Client: Which surface of the target does this nanobody cover? The target is a septum formation-related domain-containing protein from Micrococcaceae, possibly just one domain of it.

Target sequence: MEAKNYQLGDCFADFDSNAIKSKVVDCTTDHSAQLGAIFRYKADDTFPGATALRDKGREICRDLVLNEASTKYALLQQNVYPSATSWDNGDRRVDCFIVVNSGNTLKESVLQK

Starting nanobody: QVQLQESGGGLVQAGGSLRLSCVASGRIDYSDQMVWFRQAPGKERKFVAAIRGRSTVYAESVKGRFTISRDNAKNTVHLQMNSLKPEDTAVYYCHSRDFQRARQYWGKGTQVTVSS

Predicted complex (target, then binder):
């Protein structure tokens, strides 16, 4: 699935934040990441710059609350934001992912409803 | 390493109030998640309330009665519990999650007993 089609709460097998596409799976299937927050700039917004994009990513991750099931897992967060090139191609998304440490898997949703 | 210590538990009559506190001995970042869980005898631990940044979330059974708050200057999280019911009887645990280190910390718990 291409990144433009990701939805909040989607679970990803073999997640790689640098990949153009990732495999979206049911959250009951083994997965390595879950999309917890999205912010979208407007199509006509000026490129904010890498610093502003990184800060926006930290901002949207900061308020993301996990559920009780998450206590079973060692979890990190990872924000993903446009490059100048992807912005010029229409990318407007800033994403916050909850990810597992290397070699581990999730088997359920970890987001608080 | 962070150590969490709960206080403020005790015996209270139904309809009464208690204020729980959780003090951290290590550094707690504003972006860390802080959660109150509770566990009644013979039952699984259950989520009560969480705070992270400006976001708060409550279990349906406590909405409108309980309030979670954080004092970052004192490394303290509070749970104000009003209109207490016998079903609120449990050991209450403070939990924190450090998303930078993929670590979690648990307090020892504080007993809350609500008599009918």

Consultant: It covers a stretch of helix, loop and strand from target C61 to Q77, plus Q112. Charged R62 and D63 lie near one end, and V65, L66, L75 and L76 offer hydrophobic surface. All three binding loops, CDR1 to CDR3, take part, along with some framework. Numbering is sequential along each chain, not by an antibody scheme. Nothing here is measured: structures and binding effects alike are computed.

Client: What does A102Y do in CDR3?

Consultant: It is predicted to impair binding severely. Binder A102 rests against target A74 and L76, whereas the tyrosine design cannot be placed reliably. The ring may be too bulky, though there are no new contacts to confirm that. The starting sequence remains the parent, meaning the best design so far.

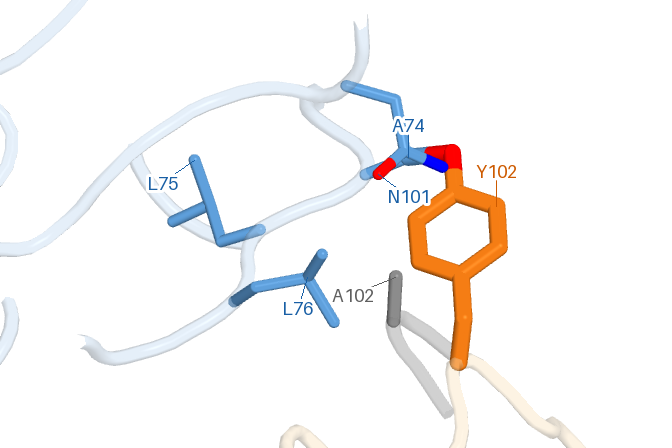
Binder swap A102Y, with the old side chain gray, the new one orange, and target A74, L75, L76 and N101 blue. Throughout, dashed lines are the polar contacts of just the one model drawn; the description keeps to bonds found in a majority of the models.

Client: And R97Q, in the same loop?

Consultant: That is predicted to improve binding, and it becomes the parent. Arginine lies against target L66, S70 and L75 and hydrogen-bonds to S70 and Y73. Glutamine keeps only the bonds to S70, but binder F99 gains contact with target L75 and a backbone-to-backbone hydrogen bond with Q77, while leaving target I98. The shorter, neutral side chain may let the loop settle against the target's strand.

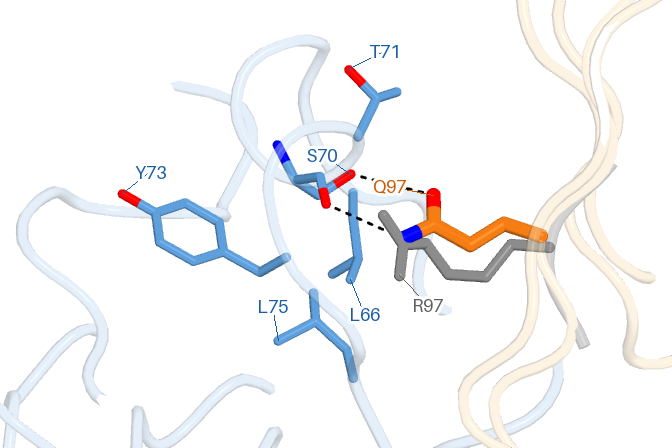
Binder swap R97Q beside target L66, S70, T71, Y73 and L75.

Client: What about F99L, two residues along?

Consultant: The model predicts improved binding, so this swap is carried forward too. Leucine retains phenylalanine's contacts with target L66 and L75 and the backbone bond to Q77, though it no longer packs against Q77. Binder R52 also trades a bond to target R62 for contact with L64. A smaller aliphatic group probably fits these leucines better than a flat ring.

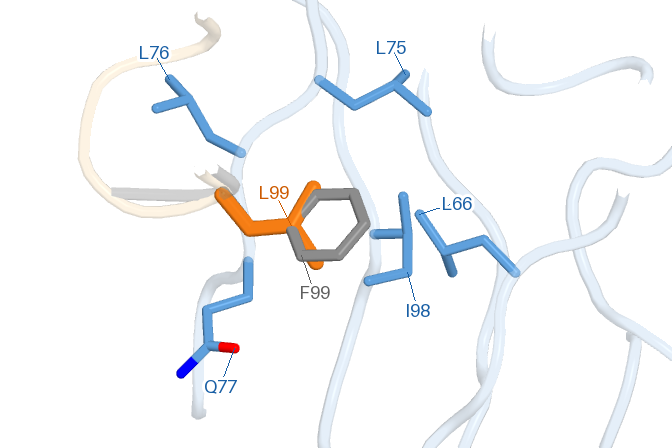
Binder swap F99L among target L66, L75, L76, Q77 and I98.

Client: How does the isomer compare, L99I?

Consultant: Predicted binding is about the same, so leucine stays. Isoleucine keeps target L75 and the Q77 backbone bond, exchanging contact with L66 for L76 and Q77. Binder Q100 gains a hydrogen bond to target Q77 as binder R52 loses one. The gains and losses seem to cancel.

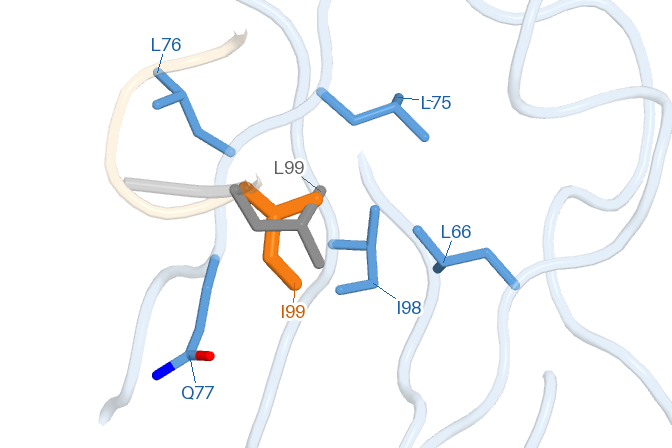
Binder swap L99I with target L66, L75, L76 and Q77.

Client: Over in CDR2, what comes of S55G?

Consultant: It leaves predicted binding essentially unchanged, and the parent stands. Serine touches target D63 and hydrogen-bonds to its backbone, while glycine only grazes D63 and V65. That suggests the serine's bond is dispensable, or offset by small adjustments elsewhere.

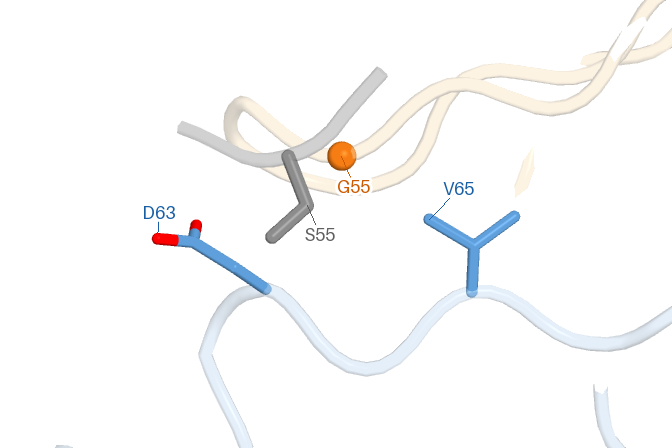
Binder swap S55G near target D63 and V65.

Client: And D98Y in CDR3?

Consultant: This design is predicted to bind less well and is dropped. Aspartate and tyrosine both merely brush target L75, so the contacts don't explain it. An effect on the loop's own shape is possible.

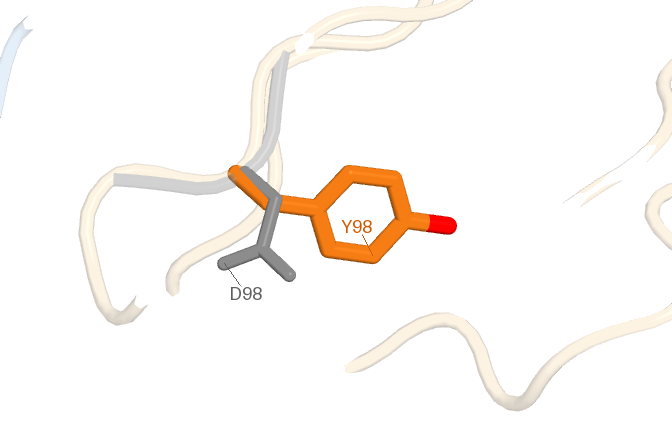
Binder swap D98Y, with no target residue near enough to draw.

Client: What happens with L99M?

Consultant: Methionine is predicted to impair binding. It keeps all of leucine's contacts and adds target L76, Q77 and I98, so touching more residues is no guarantee of a better fit. Its longer, more flexible chain may cost more to hold in place.

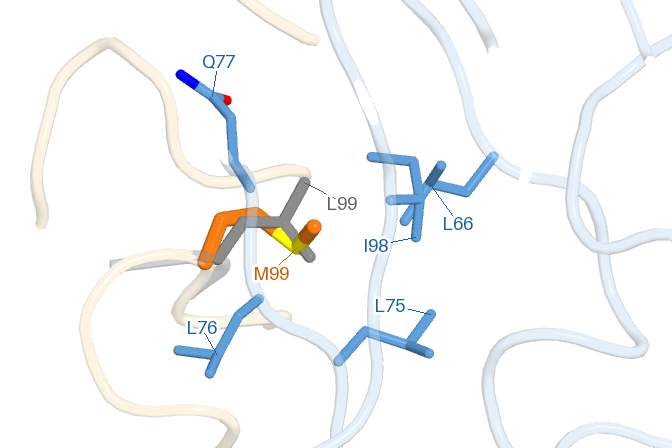
Binder swap L99M amid target L66, L75, L76, Q77 and I98.

Client: Returning to CDR2, how does S55D fare?

Consultant: Predicted binding is greatly impaired. Aspartate still touches target D63, but loses serine's hydrogen bond and brings two negative charges together. Since glycine gives up that bond without harm, repulsion is the likelier cause.

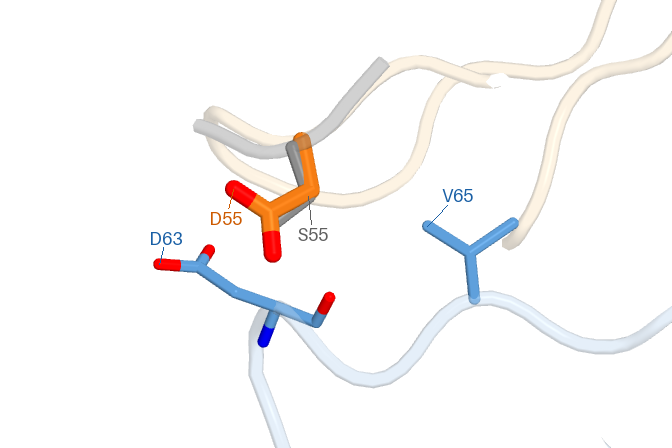
Binder swap S55D alongside target D63 and V65.

Client: What about Y30H in CDR1?

Consultant: Little change in binding is expected, and tyrosine is retained. It leans on target R62, which the smaller histidine hardly reaches. That packing appears to contribute little in this parent.

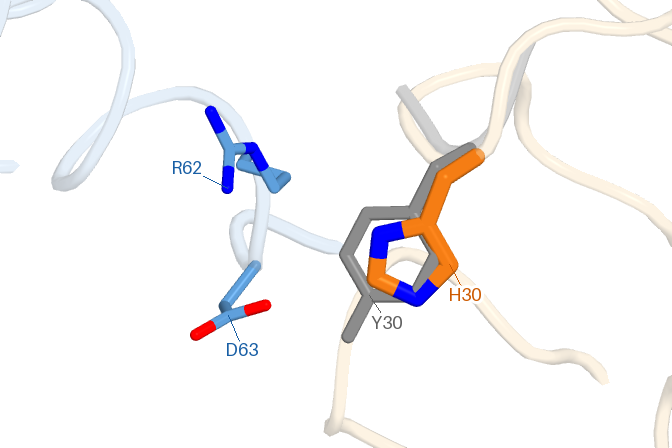
Binder swap Y30H near target R62 and D63.

Client: And Q33L, also in CDR1?

Consultant: The swap is predicted to impair binding. Both side chains touch target L66, but leucine cannot make glutamine's hydrogen bond to its backbone. Binder R54 also loses its backbone bond to target D63. New packing elsewhere apparently fails to repay these polar losses.

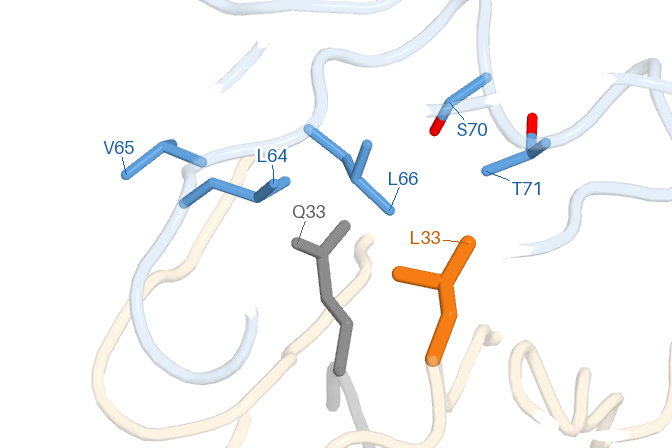
Binder swap Q33L with target L64, V65, L66, S70 and T71.

Client: What does Q104A do at the end of CDR3?

Consultant: Impaired binding is the prediction. Glutamine rests on target T71 and hydrogen-bonds to the backbone of T71 and Y73, while alanine makes no lasting contact. It probably lacks the reach and polar groups to secure this end of the loop.

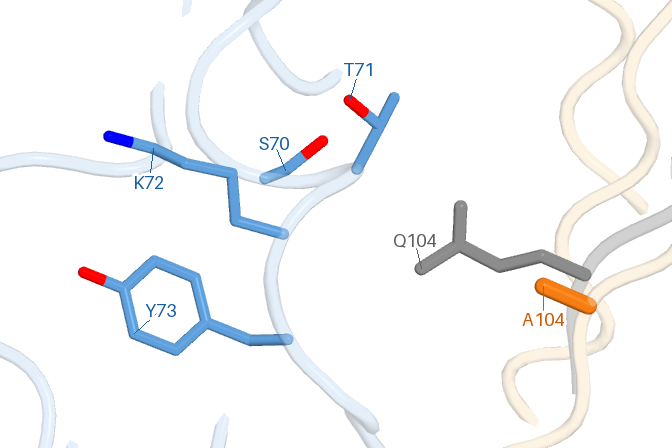
Binder swap Q104A beside target S70, T71, K72 and Y73.

Client: How about Q33E?

Consultant: It is predicted to impair binding sharply. Glutamate keeps the contact and backbone bond with target L66 and even adds V65. Elsewhere, however, binder R54 loses its salt bridge to target D63, and binder Q97 its bond to the backbone of target S70. With shape nearly unchanged, a plausible cause is the cost of placing a charge against hydrophobic residues.

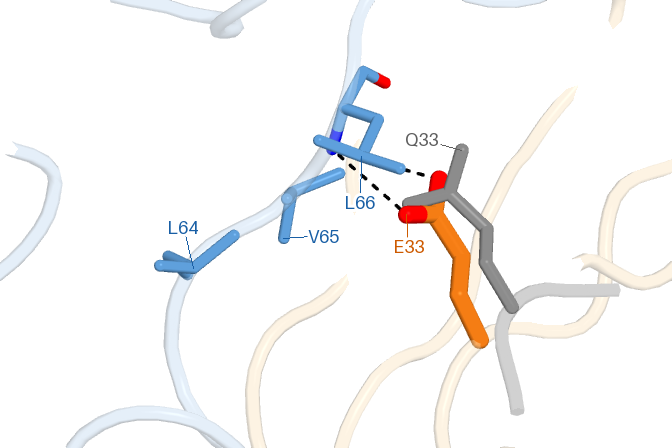
Binder swap Q33E against target L64, V65 and L66.

Client: And G53K in CDR2?

Consultant: The model predicts a large loss of binding. Glycine only skims target R62 and D63, whereas lysine puts a positive charge near R62. Binder Y30 comes off that arginine, and binder R54 loses both its hydrogen bond and salt bridge to target D63. Repulsion may be responsible, though the loop could also need glycine's small size or flexibility.

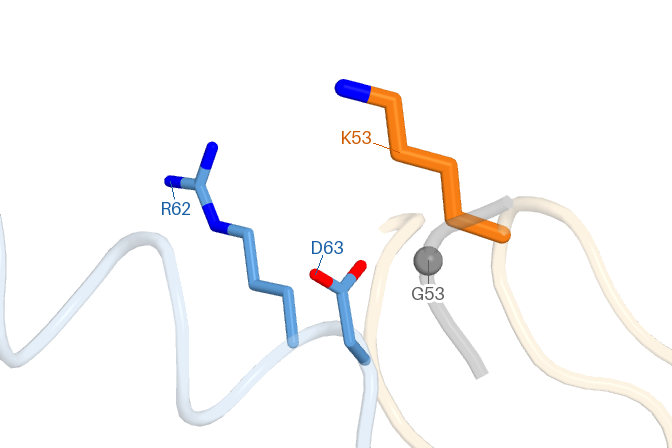
Binder swap G53K next to target R62 and D63.

Client: What does the neighbouring swap R52Y do?

Consultant: It is predicted to improve binding, and joins R97Q and F99L in the parent. Tyrosine preserves arginine's hydrogen bonds to target Q77 and the C61 backbone, as well as contact with L64. It gives up the L64 backbone bond and adds packing against L66. A ring tipped with a hydroxyl seems well suited to these leucines and their polar neighbours.

The whole pose shifts as well. Binder Q33 moves its hydrogen bond from target L66 to S70, binder V35 and F47 meet target T71, and binder F37 leaves target E68 and T71. Some of the gain may come from this rearrangement.

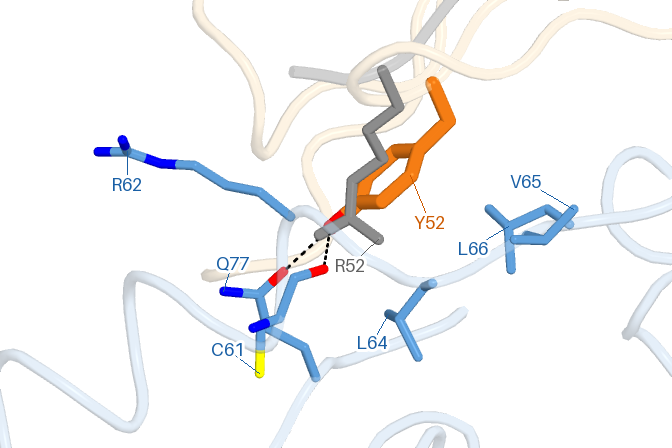
Binder swap R52Y among target C61, R62, L64, L66 and Q77.

Client: From that parent, what about R54K?

Consultant: Predicted binding holds level, so arginine stays. In the shifted pose binder R54 has no salt bridge to target D63 and scarcely reaches R62. Lysine makes no persistent contact, but there seems little left to lose here.

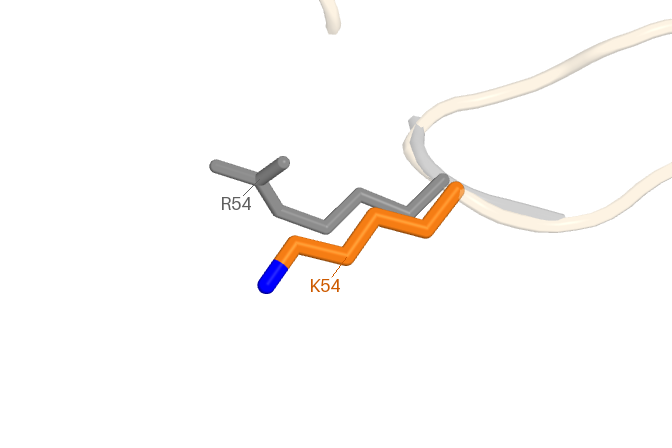
Binder swap R54K, with no target residue within drawing distance.

Client: And the same exchange in CDR3, R101K?

Consultant: No real difference in binding is predicted, and the parent is unchanged. Either side chain just grazes target L76, consistent with a peripheral position that accepts another positive residue.

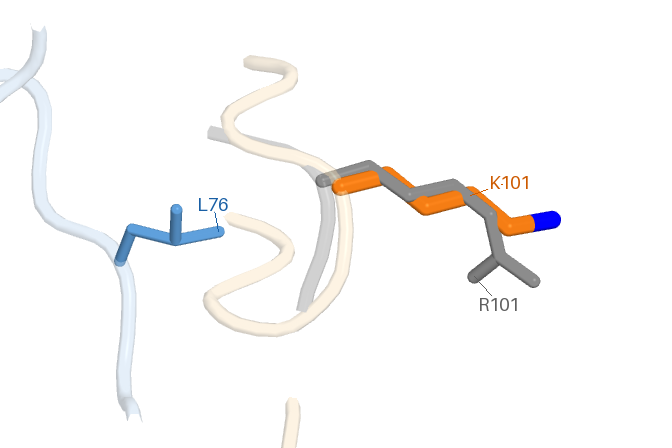
Binder swap R101K near target L76.

Client: How does L99V turn out?

Consultant: Valine is predicted to impair binding substantially. In this parent, leucine contacts target L75 and Q77 and makes the backbone bond to Q77. Valine keeps all that and adds L76, while binder T56 loses its backbone bond to target Q112. The local contacts don't explain so large a drop. Valine may be too short, given that the longer isoleucine is tolerated, although that comparison involves an earlier parent.

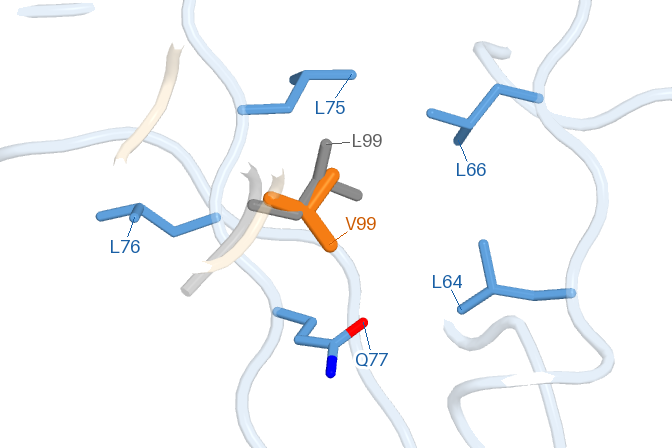
Binder swap L99V with target L64, L66, L75, L76 and Q77.

Client: What about S55W?

Consultant: Severely impaired binding is predicted. Serine now sits against target V65, and with tryptophan no dependable arrangement of the complex emerges. Crowding by the large ring is a reasonable guess.

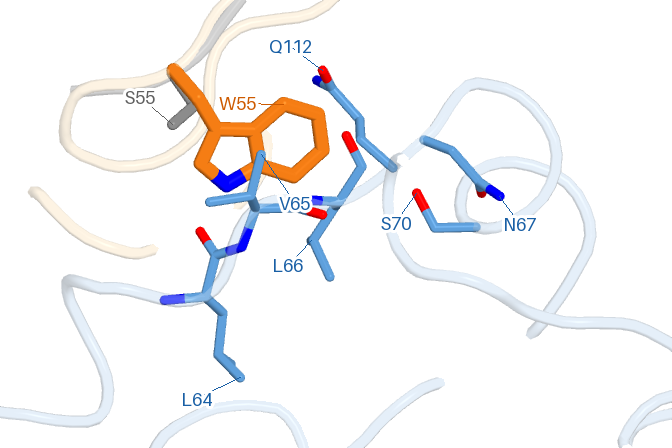
Binder swap S55W laid onto the parent's pose, near target V65, L66, N67 and Q112.

Client: And Q100L in CDR3?

Consultant: Binding is expected to stay much the same, so the swap is not kept. Glutamine lightly touches target L76 and Q77, and leucine packs more closely against Q77. Added hydrophobic contact with that polar residue apparently offers little.

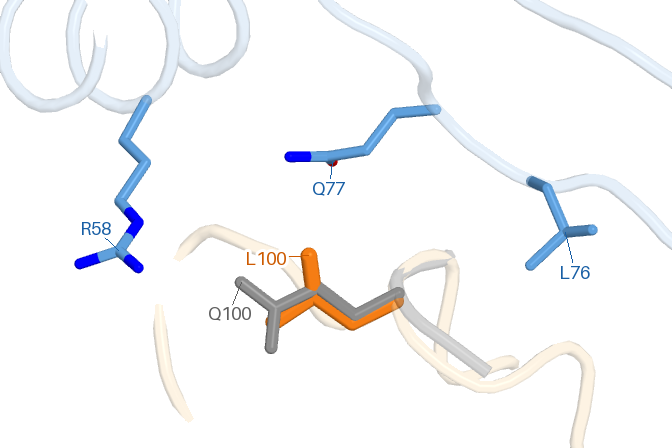
Binder swap Q100L beside target R58, L76 and Q77.

Client: Which design is best overall?

Consultant: The one carrying R52Y, Q97 from R97Q, and L99 from F99L. It is predicted to bind far better than the start, and its interface is modelled with confidence.

Final sequence: QVQLQESGGGLVQAGGSLRLSCVASGRIDYSDQMVWFRQAPGKERKFVAAIYGRSTVYAESVKGRFTISRDNAKNTVHLQMNSLKPEDTAVYYCHSQDLQRARQYWGKGTQVTVSS

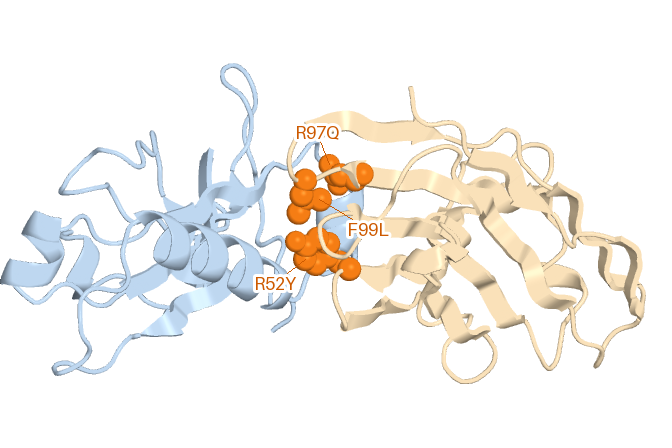
The whole final complex, with the target pale blue, the binder pale orange, and the side chains from R52Y, R97Q and F99L as orange spheres.

Client: So what does this target want from a binder?

Consultant: The predictions favor neutral side chains that fit against its leucines and hydrogen-bond to its backbone. At binder 52, that means tyrosine, covering target L64 and L66 while bonding to C61 and Q77. At binder 97 it means glutamine, which in the final pose bonds to the backbone of target Y73 and L75. At binder 99, whose backbone pairs with target Q77, they favor a medium, branched hydrophobe: leucine, or perhaps isoleucine, over phenylalanine, methionine or valine.

Around that core, they favor keeping binder Q33, D98 and Q104, with small residues at 53, 55 and 102. Binder positions 30, 54, 100 and 101 tolerate the swaps tried. The things to avoid, by these predictions, are like charges beside target R62 or D63, a negative charge at binder 33, and large aromatic rings at binder 55, 98 or 102.